The target is a DUF3211 domain-containing protein from Acidianus, possibly just one domain of it: MIKEELLLYIKEGRKEDFLKKISSILPPSDDVSISLGKMGLYEYVIDRNGFSLIQMAEDEYLPYLSSNEKRIEFHQIPKTLIEKIDYVKVLEQLKSILEQFGGRDKKYSSLAKEVGELIEALRN

The starting binder is a nanobody: QVQLVESGGGLVQAGGSLRLSCAASGSTISDAVQGWYRQAPGKQRELVATIFSDGSTDYADSVKGRFTISRDNAKNTVYLQMNSLKPEDTAVYYCRHLSLLPRKYYDYWGQGTQVTVSS

The site combines a helical stretch of the target, K3 to E12, with helical residues between E117 and A121 and the loop residues M1, R14 and N124. Its hydrophobic L7 and L8 lie among charged side chains. Numbering runs sequentially along each chain and follows no antibody scheme. All structures here are predicted, and every verdict on binding is computed from them rather than measured.

Problem: What does S53Y/P102N/Y105S do to the starting design?

Solution: The candidate is predicted to bind more weakly. In CDR2, S53 hydrogen-bonds to target E4, whereas tyrosine rests on M1 and I2. In CDR3, Y105 packs against target L7, K11 and L122 and hydrogen-bonds to K11, while serine only grazes L7 and A121. N102 loses proline's faint contacts. The lost hydrogen bonds and ring packing probably outweigh a new salt bridge from binder D58 to target R14.

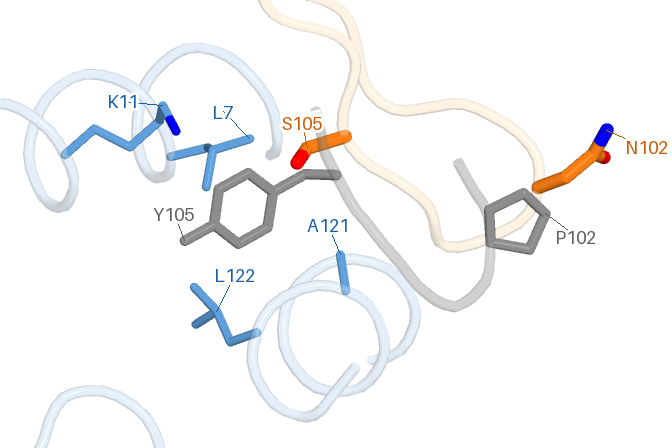
Y105S and P102N are shown near target L7, K11, A121 and L122, with old side chains gray, new ones orange and target residues blue. Throughout, dashed lines are the polar contacts of just the one model drawn; the text counts only contacts that most of the models share.

Problem: How does L100R/L101E, in CDR3, compare with the start?

Solution: Predicted binding is far weaker, and no reliable pose emerges. Binder L100 lies against target K3 and L7, and L101 brushes A121. Putting two charges beside these largely nonpolar contacts is plausibly costly.

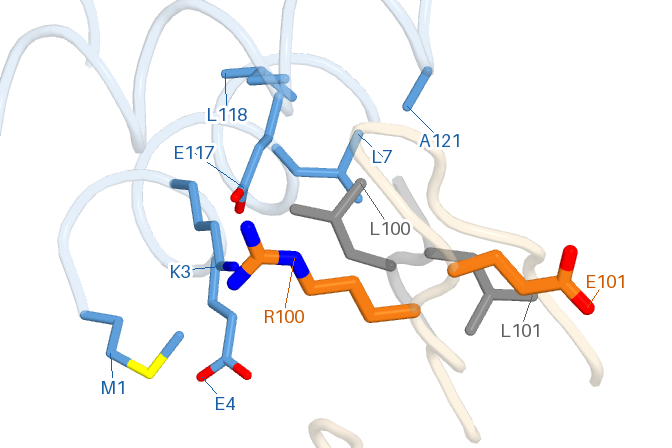
L100R/L101E is laid onto the earlier pose, near target K3, E4, L7 and A121.

Problem: What follows from D31K/V33F/R96Y?

Solution: This candidate is expected to bind much more weakly and cannot be placed with confidence. In CDR1, D31 skims target E4 and V33 packs against it, while R96 in CDR3 forms a salt bridge with target E12. Phenylalanine may crowd E4 and tyrosine cannot supply the charge, but the swaps' effects cannot be separated.

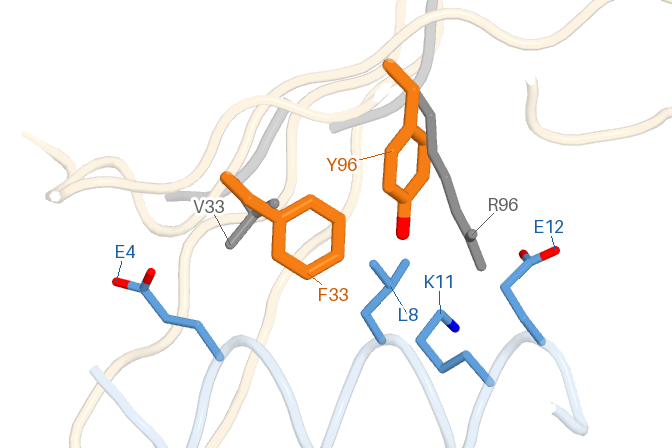
V33F and R96Y appear with target E4, L8, K11 and E12.

Problem: Suppose the swaps are S53R/D107Y. What happens?

Solution: Modelled binding weakens sharply, with no dependable pose. Arginine might seem a good partner for target E4, but it is much longer than the serine bonded there. Tyrosine also removes the salt bridge between D107, in CDR3, and target K11. Either change could be responsible.

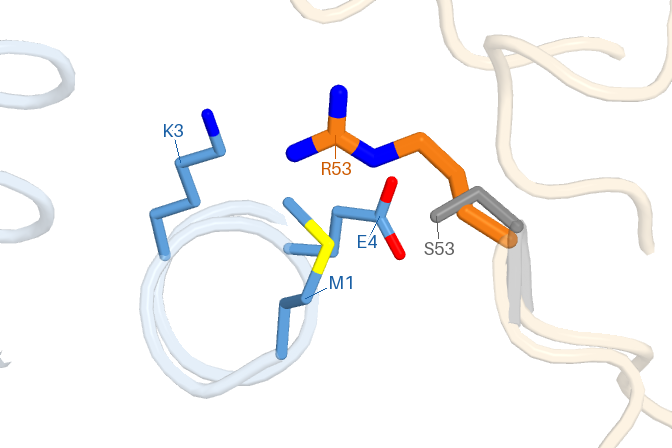
S53R is overlaid on the earlier pose beside target M1, K3 and E4.

Problem: What about L100I/L101V?

Solution: The candidate is predicted to bind more tightly and becomes the working design. I100 keeps leucine's contacts with target K3 and L7 and adds E4, while V101, like its predecessor, just brushes A121. Both side chains remain hydrophobic but now branch nearer the backbone, which may fit the loop to this surface better.

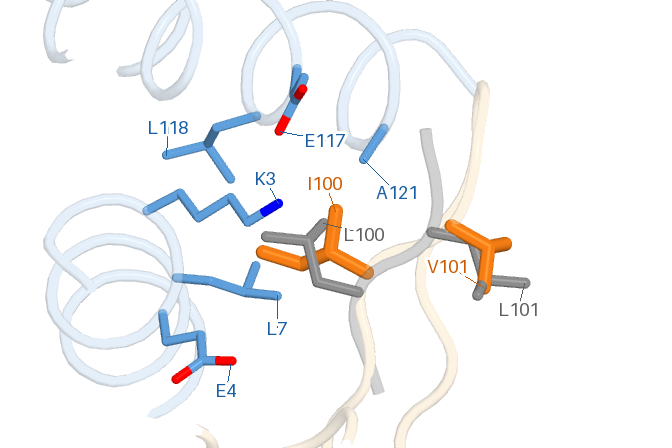
L100I/L101V is shown among target K3, E4, L7, E117, L118 and A121.

Problem: How does the working design respond to S53I/R103G?

Solution: Predicted binding is about the same, so neither swap is kept. I53 packs on target E4 in place of serine's hydrogen bonds. In CDR3, R103 by now only grazes the target, while glycine makes a backbone hydrogen bond to N124. Binder D58 pairs with target R14, but binder F52, D54 and Y105 each lose a contact. Gains and losses seem to cancel.

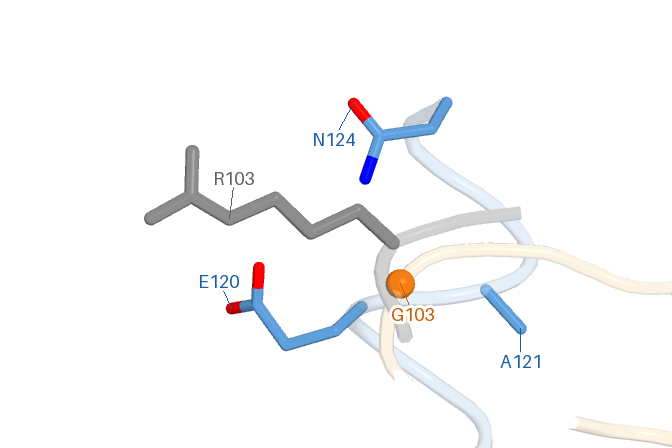
R103G is drawn with target E120, A121 and N124.

Problem: And S53V/D58E/R103G?

Solution: Tighter binding is predicted, and all three swaps enter the working design. V53 trades serine's hydrogen bonds for packing on target M1 and E4. E58, in CDR2, forms a salt bridge with target R14, where D58 has no steady contact, and G103 again bonds to N124. The previous candidate also has the glycine and a bridge to R14, so the difference points to the smaller valine, the longer glutamate, or both.

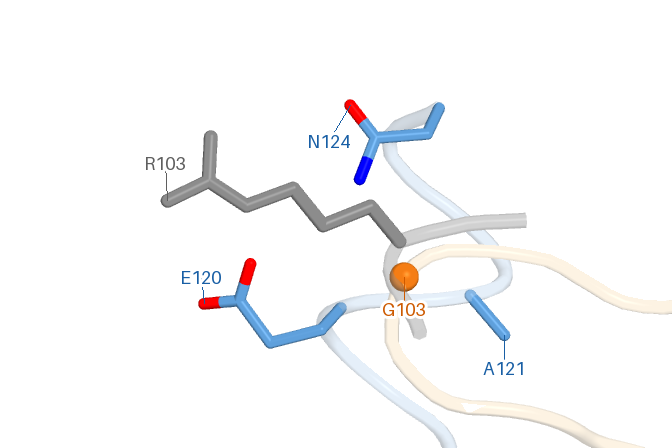
R103G sits beside target E120, A121 and N124.

Problem: What is the effect of V53T/D107G?

Solution: The candidate is predicted to bind far more weakly, and its pose is uncertain. Threonine resembles valine in shape but brings a hydroxyl to target M1 and E4. Glycine removes both the packing and the salt bridge of D107 with target K11. Since the similarly polar serine is accepted at binder position 53, the lost bridge is the likelier cause.

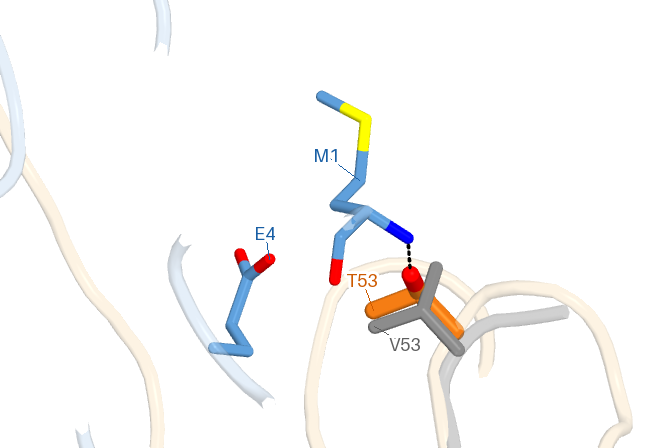
V53T is shown against target M1 and E4.

Problem: Where does F52Y/L98F/G103A lead?

Solution: It leads to much weaker predicted binding and no trustworthy pose. F52 in CDR2 covers target E5 and L8, and L98 in CDR3 covers L7 and L8. An added hydroxyl and a bulkier ring may not fit this hydrophobic center. Alanine could also disturb the backbone that bonds to target N124.

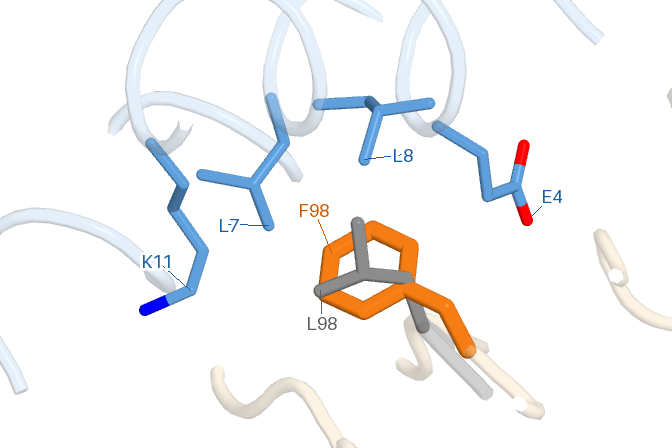
L98F appears with target E4, L7, L8 and K11.

Problem: How does I100Q/G103N fare?

Solution: Expected binding falls steeply. Q100 still touches target K3 and L7 but loses E4. N103 keeps the backbone bond to N124 and adds packing on E120, and binder P102 reaches target E117. These extra contacts do not compensate, perhaps because a polar amide covers L7 less favorably than isoleucine does.

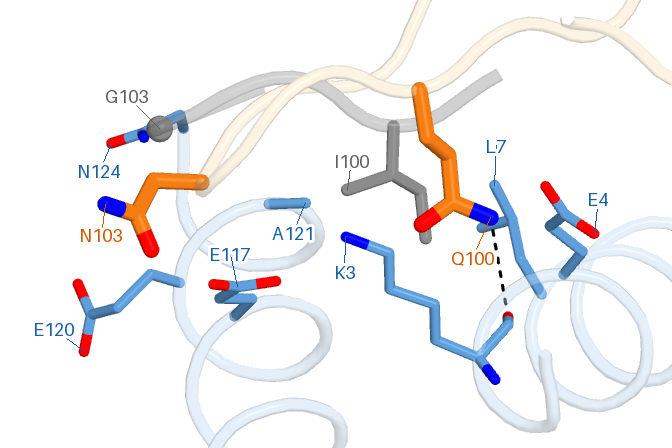
I100Q/G103N is drawn with target K3, E4, L7, E120 and N124.

Problem: What changes with G103D/Y105D?

Solution: The candidate is predicted to bind more weakly. Neither aspartate holds a steady contact, so the bond to target N124 disappears, as do tyrosine's packing on L7, K11 and A121 and its hydrogen bond to K11. Binder I100 gains a backbone bond to target E4, while V53 loses its contact there. A short acid evidently does not replace the ring, even with a lysine nearby.

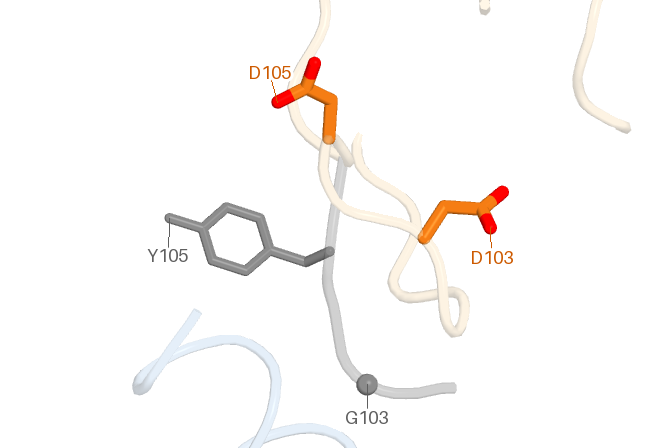
Y105D and G103D are shown with the old binder laid onto the new pose, and no target residue is close enough to be drawn.

Problem: What does V53D/L98G do?

Solution: Binding is modelled as far weaker, with no settled pose. Aspartate puts a negative charge where valine meets the acidic target E4, and glycine removes the side chain covering L7 and L8. Repulsion and an exposed hydrophobic patch are both reasonable explanations.

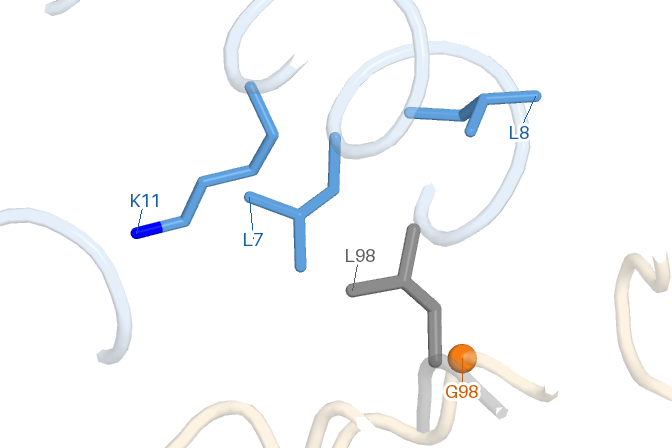
L98G is shown beside target L7, L8 and K11.

Problem: Consider D31M/E58G/I100P. How does it compare?

Solution: It is expected to bind much more weakly, and its placement is unreliable. D31 contributes little visible contact, but glycine gives up the bridge from E58 to target R14. Proline replaces the isoleucine lying on target K3, E4 and L7, and may also bend CDR3 out of shape.

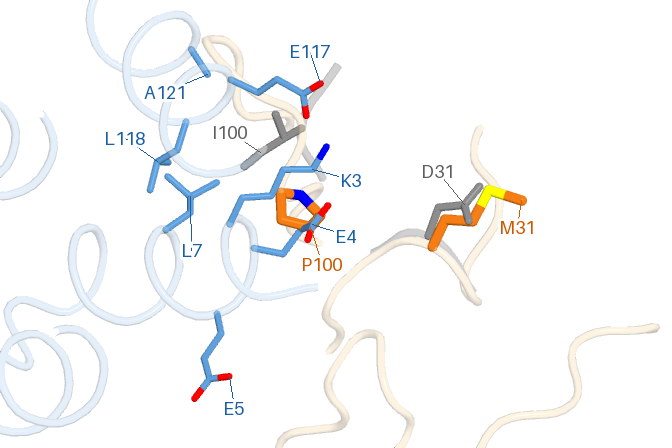
I100P and D31M are laid onto the earlier pose, near target K3, E4, E5 and L7.

Problem: What comes of F52I/R96Y?

Solution: A large loss of binding is predicted. F52 packs on target E5 and L8, whereas isoleucine only skims M1 and E5. Y96 gives up the salt bridge to E12 and merely brushes L8 and K11. Binder T50 and L98 pick up packing, but Y105 loses its hydrogen bond to target K11. Hydrophobic character alone seems a poor substitute for the original ring and charge.

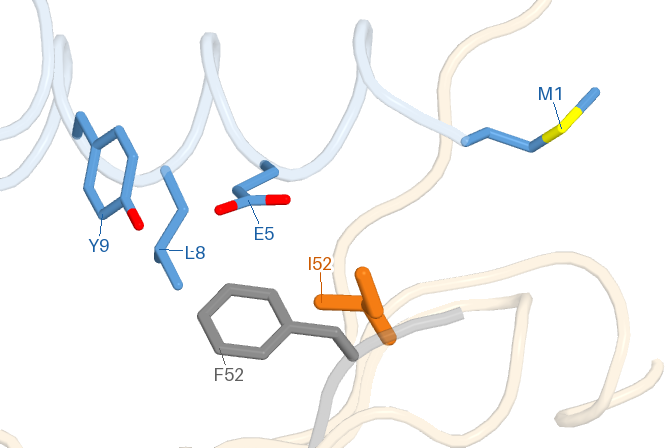
F52I appears with target M1, E5, L8 and Y9.

Problem: What is the result of G103T/K104L, in CDR3?

Solution: Weaker binding is predicted. T103 preserves the backbone bond to target N124, and L104 packs on N124 where lysine only grazes A121. The contacts do not explain the decline, though the loop may prefer glycine's flexibility.

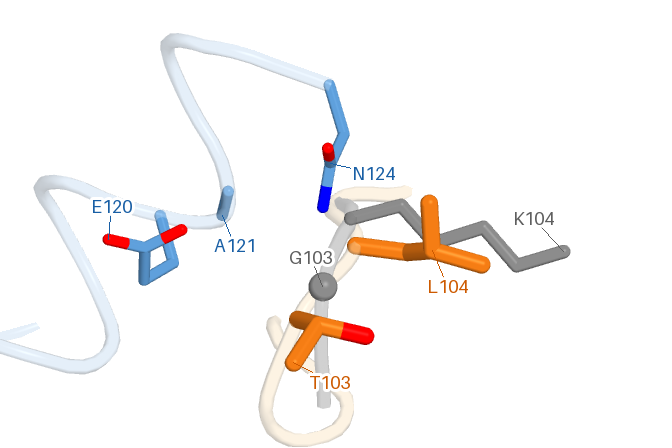
G103T/K104L is drawn near target E120, A121 and N124.

Problem: How about S99E/G103V?

Solution: The candidate is predicted to bind far more weakly. S99, in CDR3, lightly touches target L7, and glutamate makes no lasting contact. V103 retains the bond to N124. Such small contact changes leave the size of the drop unexplained, but an added acid near an acidic site, or a stiffer loop, could contribute.

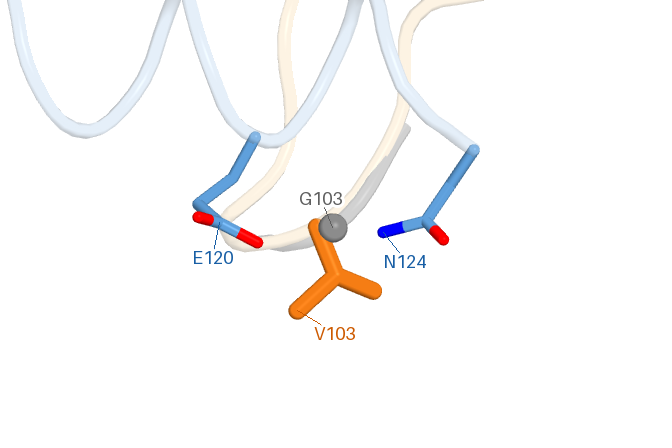
G103V is shown with target E120 and N124.

Problem: What happens with V33Y/Y105N?

Solution: Computed binding is much weaker, and no convincing pose is found. Tyrosine is far larger than the valine resting on target E4, while asparagine is probably too small to span L7, K11 and A121 as Y105 does. Crowding at one position may compound lost packing at the other.

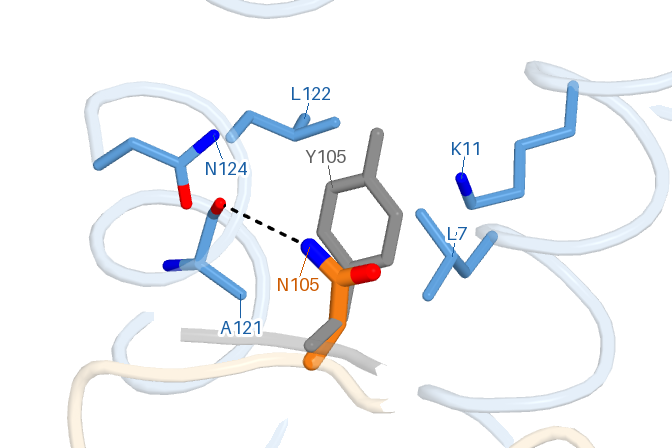
Y105N appears among target L7, K11, A121, L122 and N124.

Problem: What does S99R/Y106L, in CDR3, bring?

Solution: The candidate is predicted to bind more tightly, and both swaps are kept. R99 just brushes target E4, where serine brushes L7, and neither residue at binder position 106 makes steady contact. Binder I100 gains a backbone hydrogen bond to target E4 and packing on E117, although R96 now sits near the like-charged K11. The benefit may be indirect, through loop shape or extra positive charge near target glutamates.

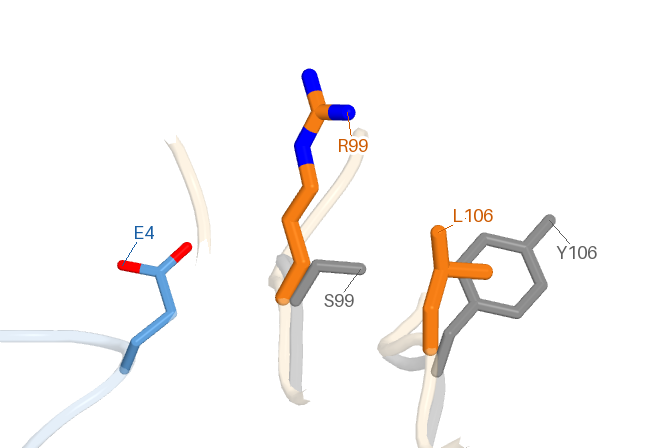
S99R/Y106L is shown with target E4.

The best design overall carries S53V/D58E/S99R/L100I/L101V/R103G/Y106L. It has a confidently modelled interface and is predicted to bind far more tightly than the start.

Its sequence is: QVQLVESGGGLVQAGGSLRLSCAASGSTISDAVQGWYRQAPGKQRELVATIFVDGSTEYADSVKGRFTISRDNAKNTVYLQMNSLKPEDTAVYYCRHLRIVPGKYLDYWGQGTQVTVSS

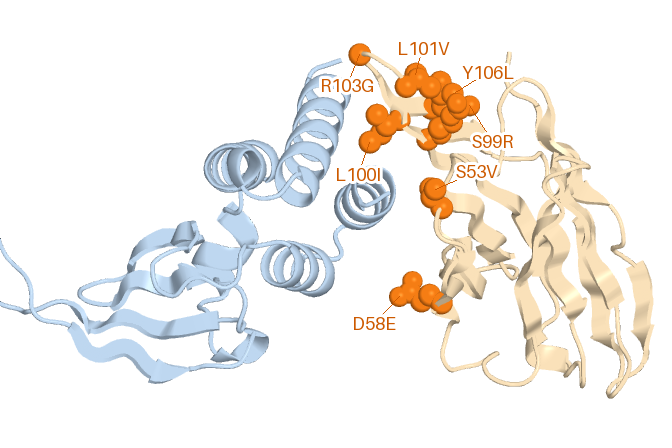
The final complex shows the target in pale blue and the binder in pale orange, with side chains that differ from the start as orange spheres.

What, then, does this target want? The swaps come in groups, so preferences at single positions remain inferences. The predictions favor hydrophobic cover for target L7 and L8, supplied by aromatic F52 and Y105 and aliphatic L98 and I100, with I100 also reaching E117, L118 and A121. They favor compact valines at binder positions 33 and 53 against target E4, and glycine at 103 beside N124.

Around that center, they favor complementary charges: binder R96 with target E12, binder D107 with target K11, and binder E58 with target R14. Framework Y37, which is never varied, also hydrogen-bonds to target E12. Arginine at binder position 99 is compatible with tighter predicted binding.

The predictions argue against large rings at binder position 33, shrinking F52 or Y105, changing the size of L98, and putting polar residues or proline at 100. They also disfavor removing the salt bridges or adding acids near the target's glutamates.